Fitting a minibinder to a PemK/MazF family toxin

How does a small protein grip a surface that mixes oily side chains, charged groups and exposed backbone? It has to cover the oily parts while giving a partner to any polar group it takes out of water. That is the problem posed by our target, a PemK/MazF family toxin from a type II toxin-antitoxin system.

Target sequence: MPSTMPYRQGDIVLVSFPFTDLSSSKRRPALVLSPDSFNAAGEDLVLAAVTSQITDDPNAVPLWQGHFAEGGLPKPSMVKPTKLFTMHSSLIAKRIGALRIEKMEEILRSLRRFFS

Starting minibinder, 84 residues: DEDEDEDEDNVVFSRETLSFYFRRLLRPVLASGPVEGAAARARARLERMAASSRRRERRLGAQMVANFGGGLPAYVRIFARPAQ

Folding the sequences together gives this model.
Amino acid sequence: MPSTMPYRQGDIVLVSFPFTDLSSSKRRPALVLSPDSFNAAGEDLVLAAVTSQITDDPNAVPLWQGHFAEGGLPKPSMVKPTKLFTMHSSLIAKRIGALRIEKMEEILRSLRRFFS
Amino acid sequence: DEDEDEDEDNVVFSRETLSFYFRRLLRPVLASGPVEGAAARARARLERMAASSRRRERRLGAQMVANFGGGLPAYVRIFARPAQ
């Protein structure tokens, strides 16, 4: 990261998954869930998986073009708050967008509902 | 305690299962004290699980460490409340 500026909660990023045989040709979108203070203080991020495979999972949260403050995704997608993972920020290929705060708050509420 | 056969050593828990047990580990930590220090309390519980004499519990704990351990300070902030 050129300026050591951390990613922010609500960023949509492309990640290189570790199981891809050191080839970084396959990248998948993920949502940064970790708070800005954690992102700034550490090198790890907490992420939720994002997929274009639409499901009836009641815990999945839809993402549409209107939910982005910046950038976007090429297809309608879903955030899977049940698929959380921790990843070193060096595995982030790039930031491709950011959600509007209202949508991020909705996602956090959904995740906390699942948590309880 | 079961014998140490290879099938139990090779159990790979689904992410849904790992998240279920992580929630059950984290909920009482957040309920029983302040968010300050919660990551350390959660880590202590997770480490106890990963050090269990019972093989299935030990394997579950190890996989939970791999999936959640480095992010414990973030998880406690994410799940506790937005008032911080």
């Amino acid at each position: 990261m050129p300026s050591t500026m951390p990613y922010r909660q609500g960023d949509i990023v492309l990640v290189s998954f570790p199981f891809t045989d050191l080839s970084s040709s396959k990248r998948r979108p993920a949502l940064v869930l970790s708070p800005d203070s954690f992102n700034a203080a550490g090198e790890d991020l907490v992420l939720a998986a994002v997929t274009s495979q639409i499901t009836d999972d009641p815990n999945a949260v839809p993402l549409w073009q209107g939910h982005f403050a910046e950038g976007g995704l090429p297809k309608p997608s879903m955030v899977k708050p049940t698929k959380l993972f921790t990843m070193h920020s060096s595995l982030i290929a790039k930031r491709i967008g950011a959600l509007r705060i209202e949508k991020m708050e909705e996602i956090l509420r959904s995740l906390r509902r699942f948590f309880s | 305690d079961e014998d140490e056969d290879e099938d139990e050593d090779n159990v790979v828990f689904s992410r849904e299962t790992l998240s279920f047990y992580f929630r059950r580990l984290l909920r009482p930590v957040l309920a029983s004290g302040p968010v300050e220090g919660a990551a350390a309390r959660a880590r202590a519980r997770l480490e106890r699980m990963a050090a269990s004499s019972r093989r299935r519990e030990r394997r579950l704990g190890a996989q939970m460490v791999a999936n959640f351990g480095g992010g414990l300070p973030a998880y406690v902030r994410i799940f506790a409340r937005p008032a911080q």

All complexes here are computer models, and all binding outcomes are predicted from them rather than measured. Each round mutates the best design so far and is compared with it. Residues belong to the binder unless assigned to the target.

Round 1. How would you describe the impact of L26K on binding?

Prediction: Strongly negative, most likely. L26, in the binder's second helix, rests against target F115, and with lysine there the model finds no reliable binding arrangement. A charge is probably a poor replacement for leucine beside an aromatic ring.

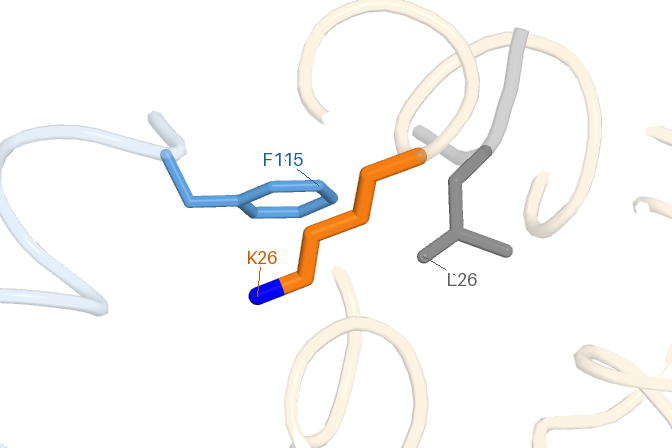
L26K overlaid on the earlier pose near target F115, with the old side chain gray, the new one orange and target residues blue. These views use one predicted model apiece and draw its polar contacts as dashes; the text follows the consensus of the predictions, so the two can differ.

Round 2. Is A74L likely to strengthen binding?

Prediction: No, it probably weakens it greatly. A74, in the fifth helix, nestles against target S34, F38 and V46. The leucine variant cannot be placed with confidence, which suggests too little room for a larger side chain.

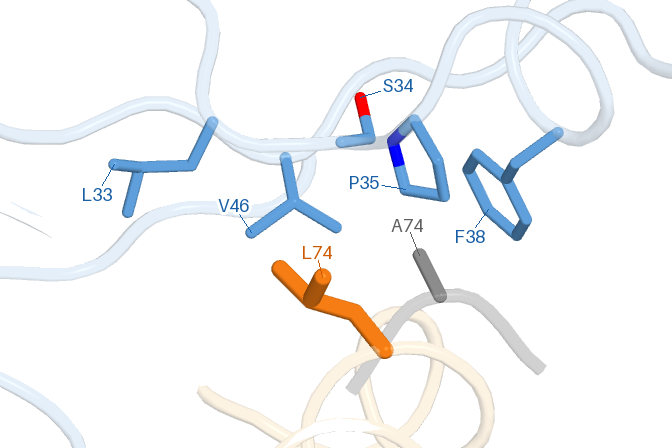
A74L with target S34, F38 and V46.

Round 3. Statement: F68W would impair recognition of the target. True?

Prediction: True, recognition would be badly impaired. F68, in the fourth helix, only grazes target L84 and T86, yet tryptophan leaves the docking uncertain. Such light contacts do not explain so large a loss.

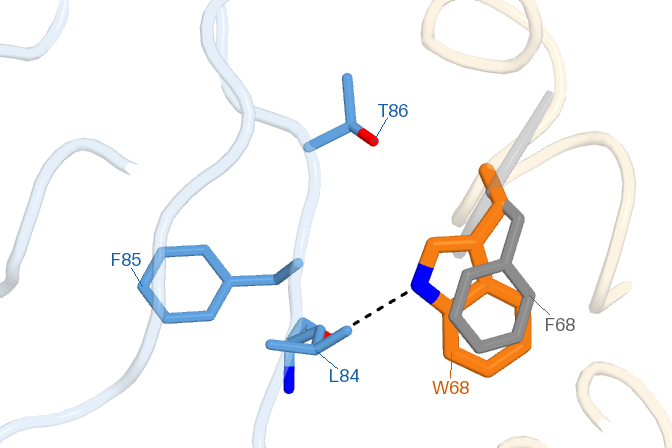
F68W beside target L84, F85 and T86.

Round 4. In the computational model, does P82L tighten or loosen the complex?

Prediction: It tightens the complex. The loop proline only brushes target R112, whereas leucine lies against target L108, L111 and R112 and hydrogen-bonds to that arginine through its own backbone. Added nonpolar contact may be the reason. The binder also shifts: V12 meets target K83 and F85, F13 pairs backbones with target L84, and R23, L26 and R27 stop packing against target F115. P82L is carried forward.

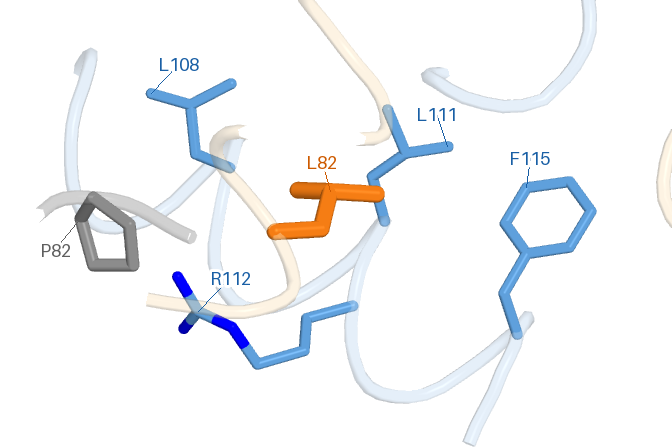
P82L with target L108, L111 and R112, the old binder overlaid on the new pose.

Round 5. Does R15E+F22E leave binding unchanged?

Prediction: No, binding goes down sharply. In the second helix, R15 forms a salt bridge with target D57 and touches target F114, while F22 meets target F115. No convincing complex remains. Charge repulsion, lost aromatic packing or both could be responsible.

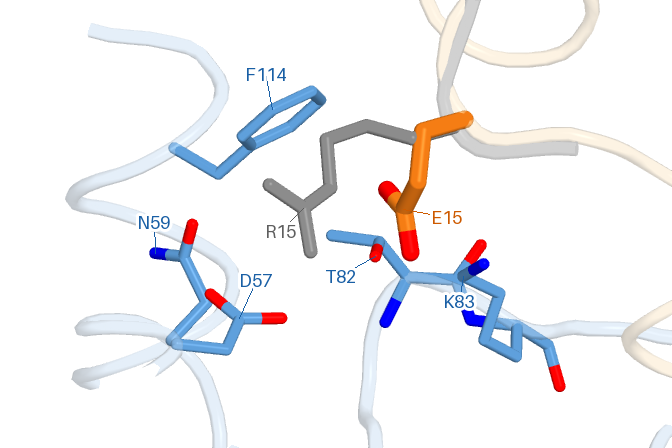
R15E overlaid on the earlier pose near target D57 and F114.

Round 6. How would you describe the impact of G70Y on binding?

Prediction: Very negative, most likely. This loop glycine skims target F38, D44 and T86, and the tyrosine variant has no dependable placement. The loop may need glycine's small size or its backbone freedom.

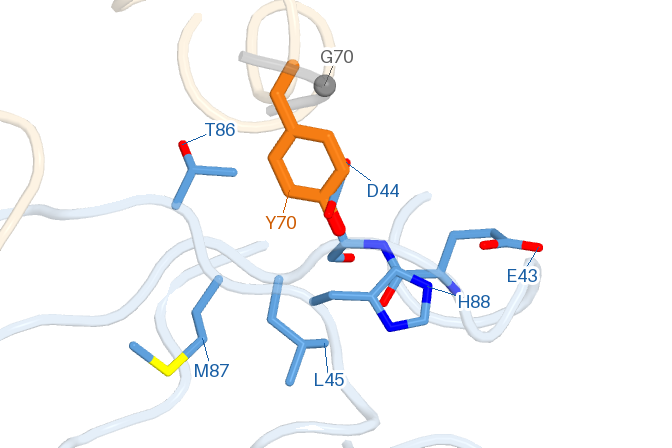
G70Y overlaid on the earlier pose near target D44 and T86.

Round 7. Is R15Q+R23L likely to strengthen binding?

Prediction: Yes, likely. Position 15 gives up its salt bridge, and the glutamine instead lies against target K83 and F85 and hydrogen-bonds to the backbone of target L84. Where R23 has no lasting contact, L23 reaches target T82, L84, F114 and F115, a largely oily patch that should suit leucine.

The binder shifts again, trading the V12 and F13 contacts for a salt bridge from E16 to target K80 and a hydrogen bond from S19 to the backbone of target L84. Both mutations are kept, though neither can be credited alone.

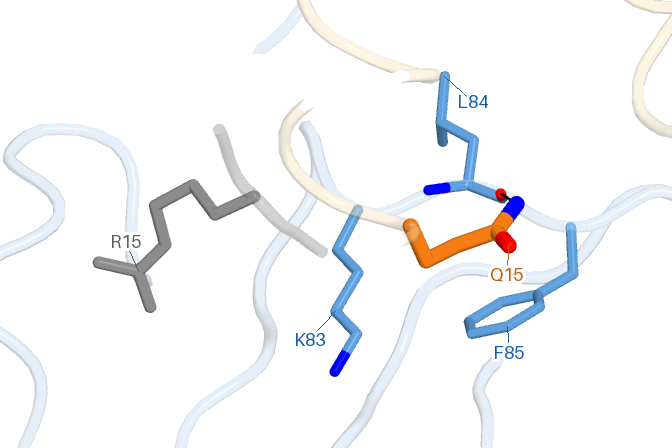
R15Q with target K83, L84 and F85, the old binder overlaid on the new pose.

Round 8. Statement: G71H would impair recognition of the target. True?

Prediction: True, and severely. G71, in a loop, lightly touches target F38, V46 and T86. Histidine gains a hydrogen bond to target D44, but L26 and L30 lose target F115, and N67 loses its backbone hydrogen bond to target T86. A local gain seems to cost more elsewhere.

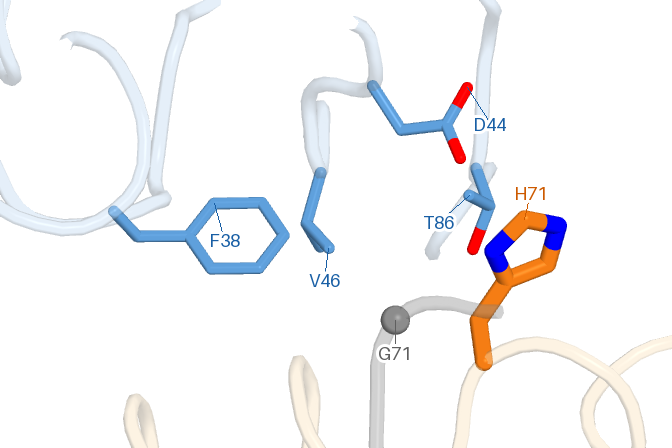
G71H with target F38, D44, V46 and T86.

Round 9. In the model, does G71N tighten or loosen the complex?

Prediction: It loosens the complex considerably. Asparagine makes only glancing contact with target D44 and T86. Other contacts rearrange, with S19 gaining some packing and R27 losing a hydrogen bond to the backbone of target F115. Together with histidine, this suggests that the loop is best served by glycine.

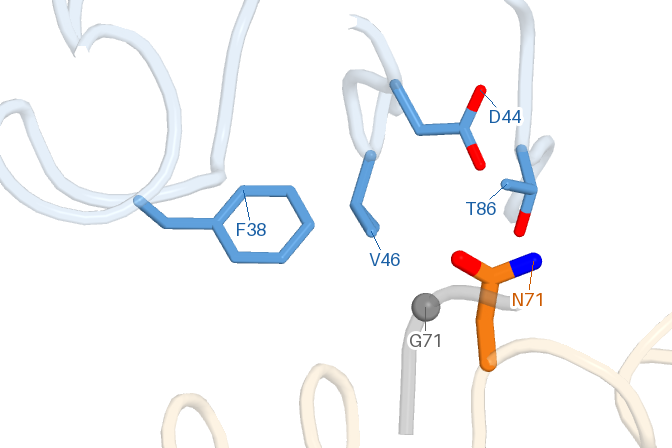
G71N with target F38, D44, V46 and T86.

Round 10. Does S19T leave binding unchanged?

Prediction: No, binding goes up. Threonine preserves serine's hydrogen bond from the second helix to the backbone of target L84 and adds packing against target T82, K83 and L84. Its extra methyl group plausibly fills a small gap. Although R27 loses its hydrogen bond to target F115, S19T joins the best design so far.

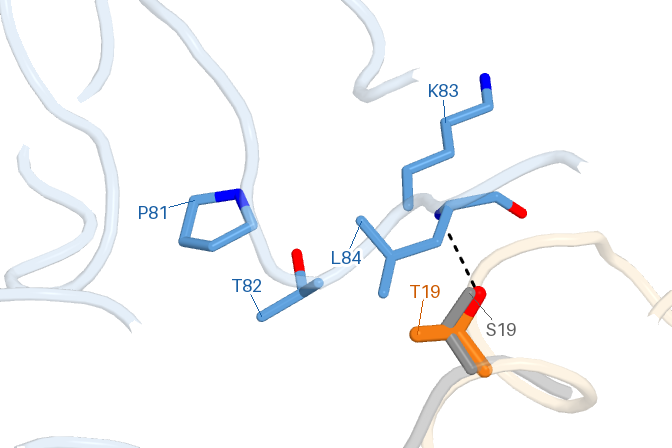
S19T beside target T82, K83 and L84.

Round 11. How would you describe the impact of T19Y+R81Y on binding?

Prediction: Strongly negative, most likely. The model no longer settles on a complex. Tyrosine may be too bulky for T19's place against target T82, K83 and L84. R81, in a loop, has no regular partner on the target, but its mutation could also contribute.

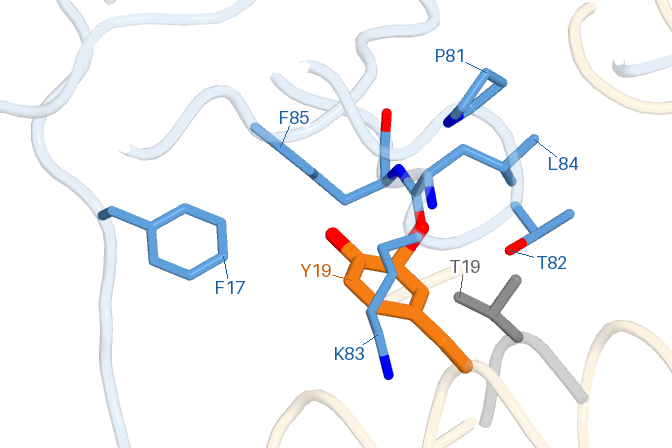
T19Y with target T82, K83, L84 and F85.

Round 12. Is L23M likely to strengthen binding?

Prediction: No, probably neutral. Leucine touches target L84, F114 and F115, while methionine retains only the last. Another nonpolar side chain of similar size apparently serves about as well. Leucine stays.

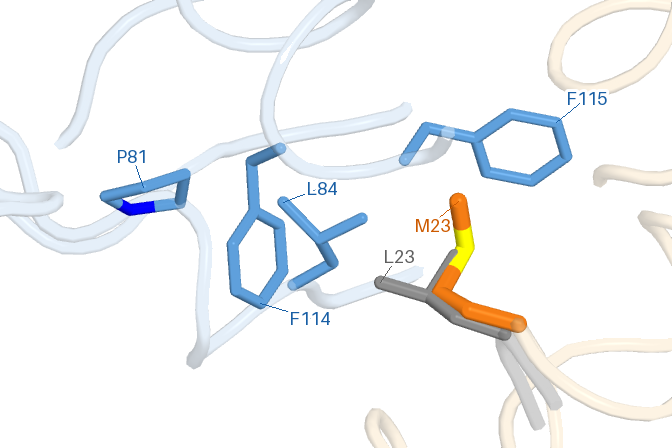
L23M near target L84, F114 and F115.

Round 13. Statement: R27D+R81A would impair recognition of the target. True?

Prediction: True, recognition would suffer greatly. Aspartate still touches target F115 but lacks R27's hydrogen bond to the backbone of target S116. That serine ends the target chain, so a negative charge may be unwelcome nearby. Position 81 has no persistent contact before or after, though its share cannot be separated.

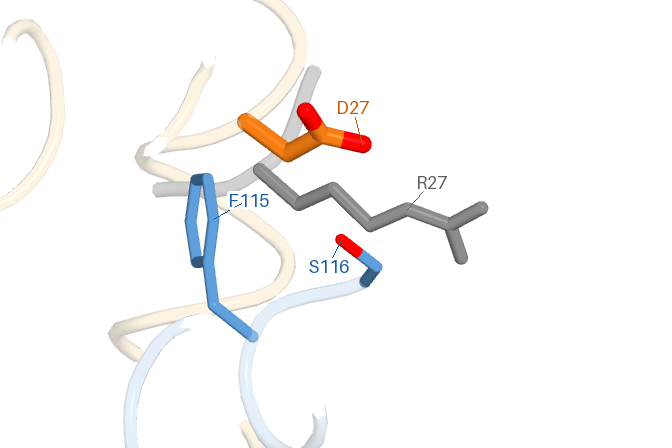
R27D beside target F115 and S116.

Round 14. In the model, does T19E+I78D tighten or loosen the complex?

Prediction: It loosens the complex drastically. T19 fits against the backbone of target L84, and I78, in the fifth helix, covers target L33 and V46. With both made acidic, no credible arrangement emerges. Burying a charge at either site is probably costly.

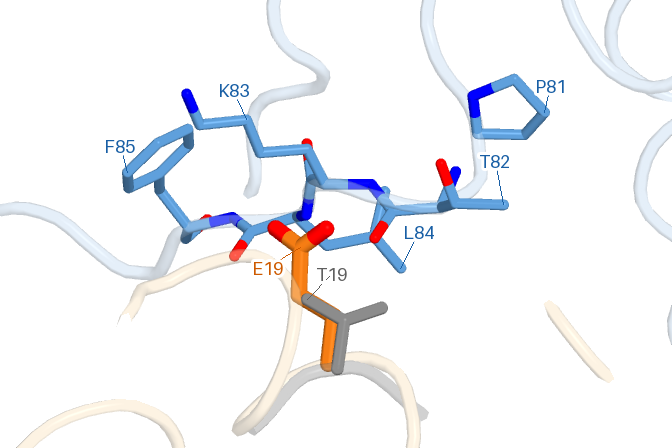
T19E overlaid on the earlier pose near target T82, K83 and L84.

Round 15. Does L26P leave binding unchanged?

Prediction: No, binding falls steeply. The leucine that meets target F115 is gone, and the binder's position becomes uncertain. Proline has less reach and may also distort the helix, since it cannot donate a backbone hydrogen bond.

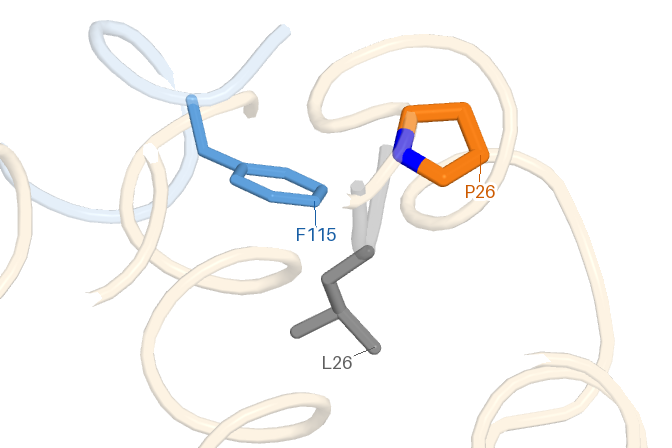
L26P overlaid on the earlier pose near target F115.

Round 16. How would you describe the impact of Q15T+L26Q on binding?

Prediction: Very negative, most likely. The variant has no reliable fit. Threonine may be too short to reproduce Q15's hydrogen bond to target L84, while Q26 offers target F115 a polar amide. Either could hurt, and the second agrees with the other losses at position 26.

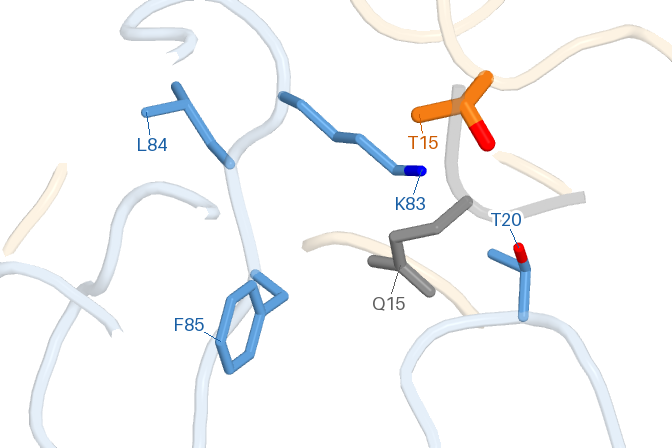
Q15T with target K83, L84 and F85.

Round 17. Is I78M likely to strengthen binding?

Prediction: No, it probably weakens it greatly. I78 sits against target L33 and V46, and its backbone hydrogen-bonds to target R112. Methionine is also nonpolar but yields no well-defined complex, so isoleucine's branched shape seems to matter.

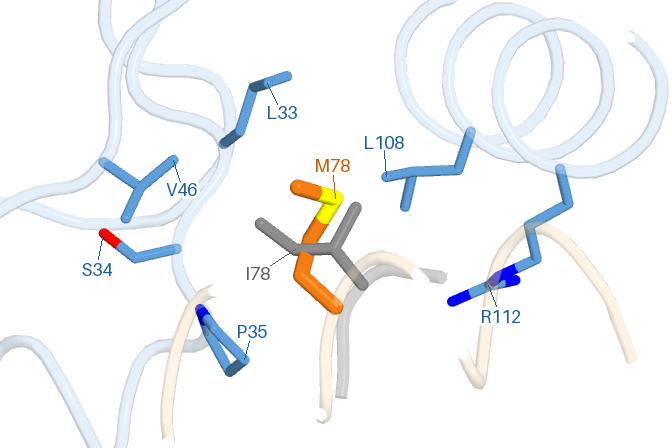
I78M overlaid on the earlier pose near target L33, V46 and R112.

The best design overall carries R15Q+S19T+R23L+P82L and is predicted to bind far better than the start, with a confidently modelled interface.

Final sequence: DEDEDEDEDNVVFSQETLTFYFLRLLRPVLASGPVEGAAARARARLERMAASSRRRERRLGAQMVANFGGGLPAYVRIFARLAQ

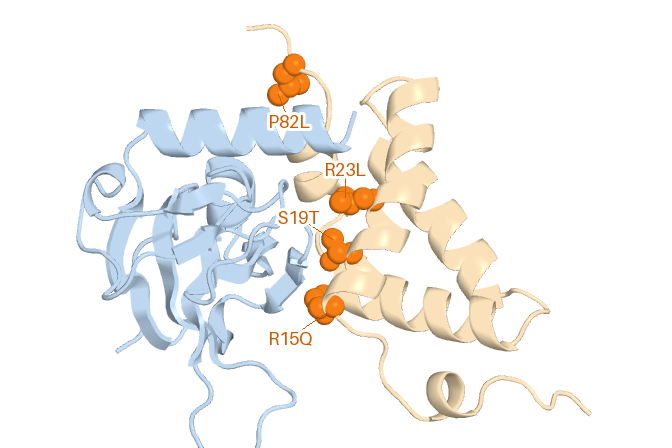
The final complex, with the target pale blue, the binder pale orange and side chains that differ from the start as orange spheres.

What does this target want from a binder? The predictions favor nonpolar cover for target L84 and F115, supplied by L23, L26, L30, F68, Y75 and F79. Position 23 accepts leucine or methionine, while target V46 and its neighbors appear to call for a small A74 and a branched I78. Leucine is preferred to proline at 82, although it is not among the final model's main contacts.

For the polar parts, the predictions favor side chains that reach the target's backbone: Q15 and T19 at target L84, Y75 at target F85 and T86, and R27 at target S116. E16 adds a negative charge facing target K80 and K83. The models argue against replacing glycine at 70 or 71, enlarging 68 or 74, putting proline at 26, or swapping the oily contact residues for charged ones.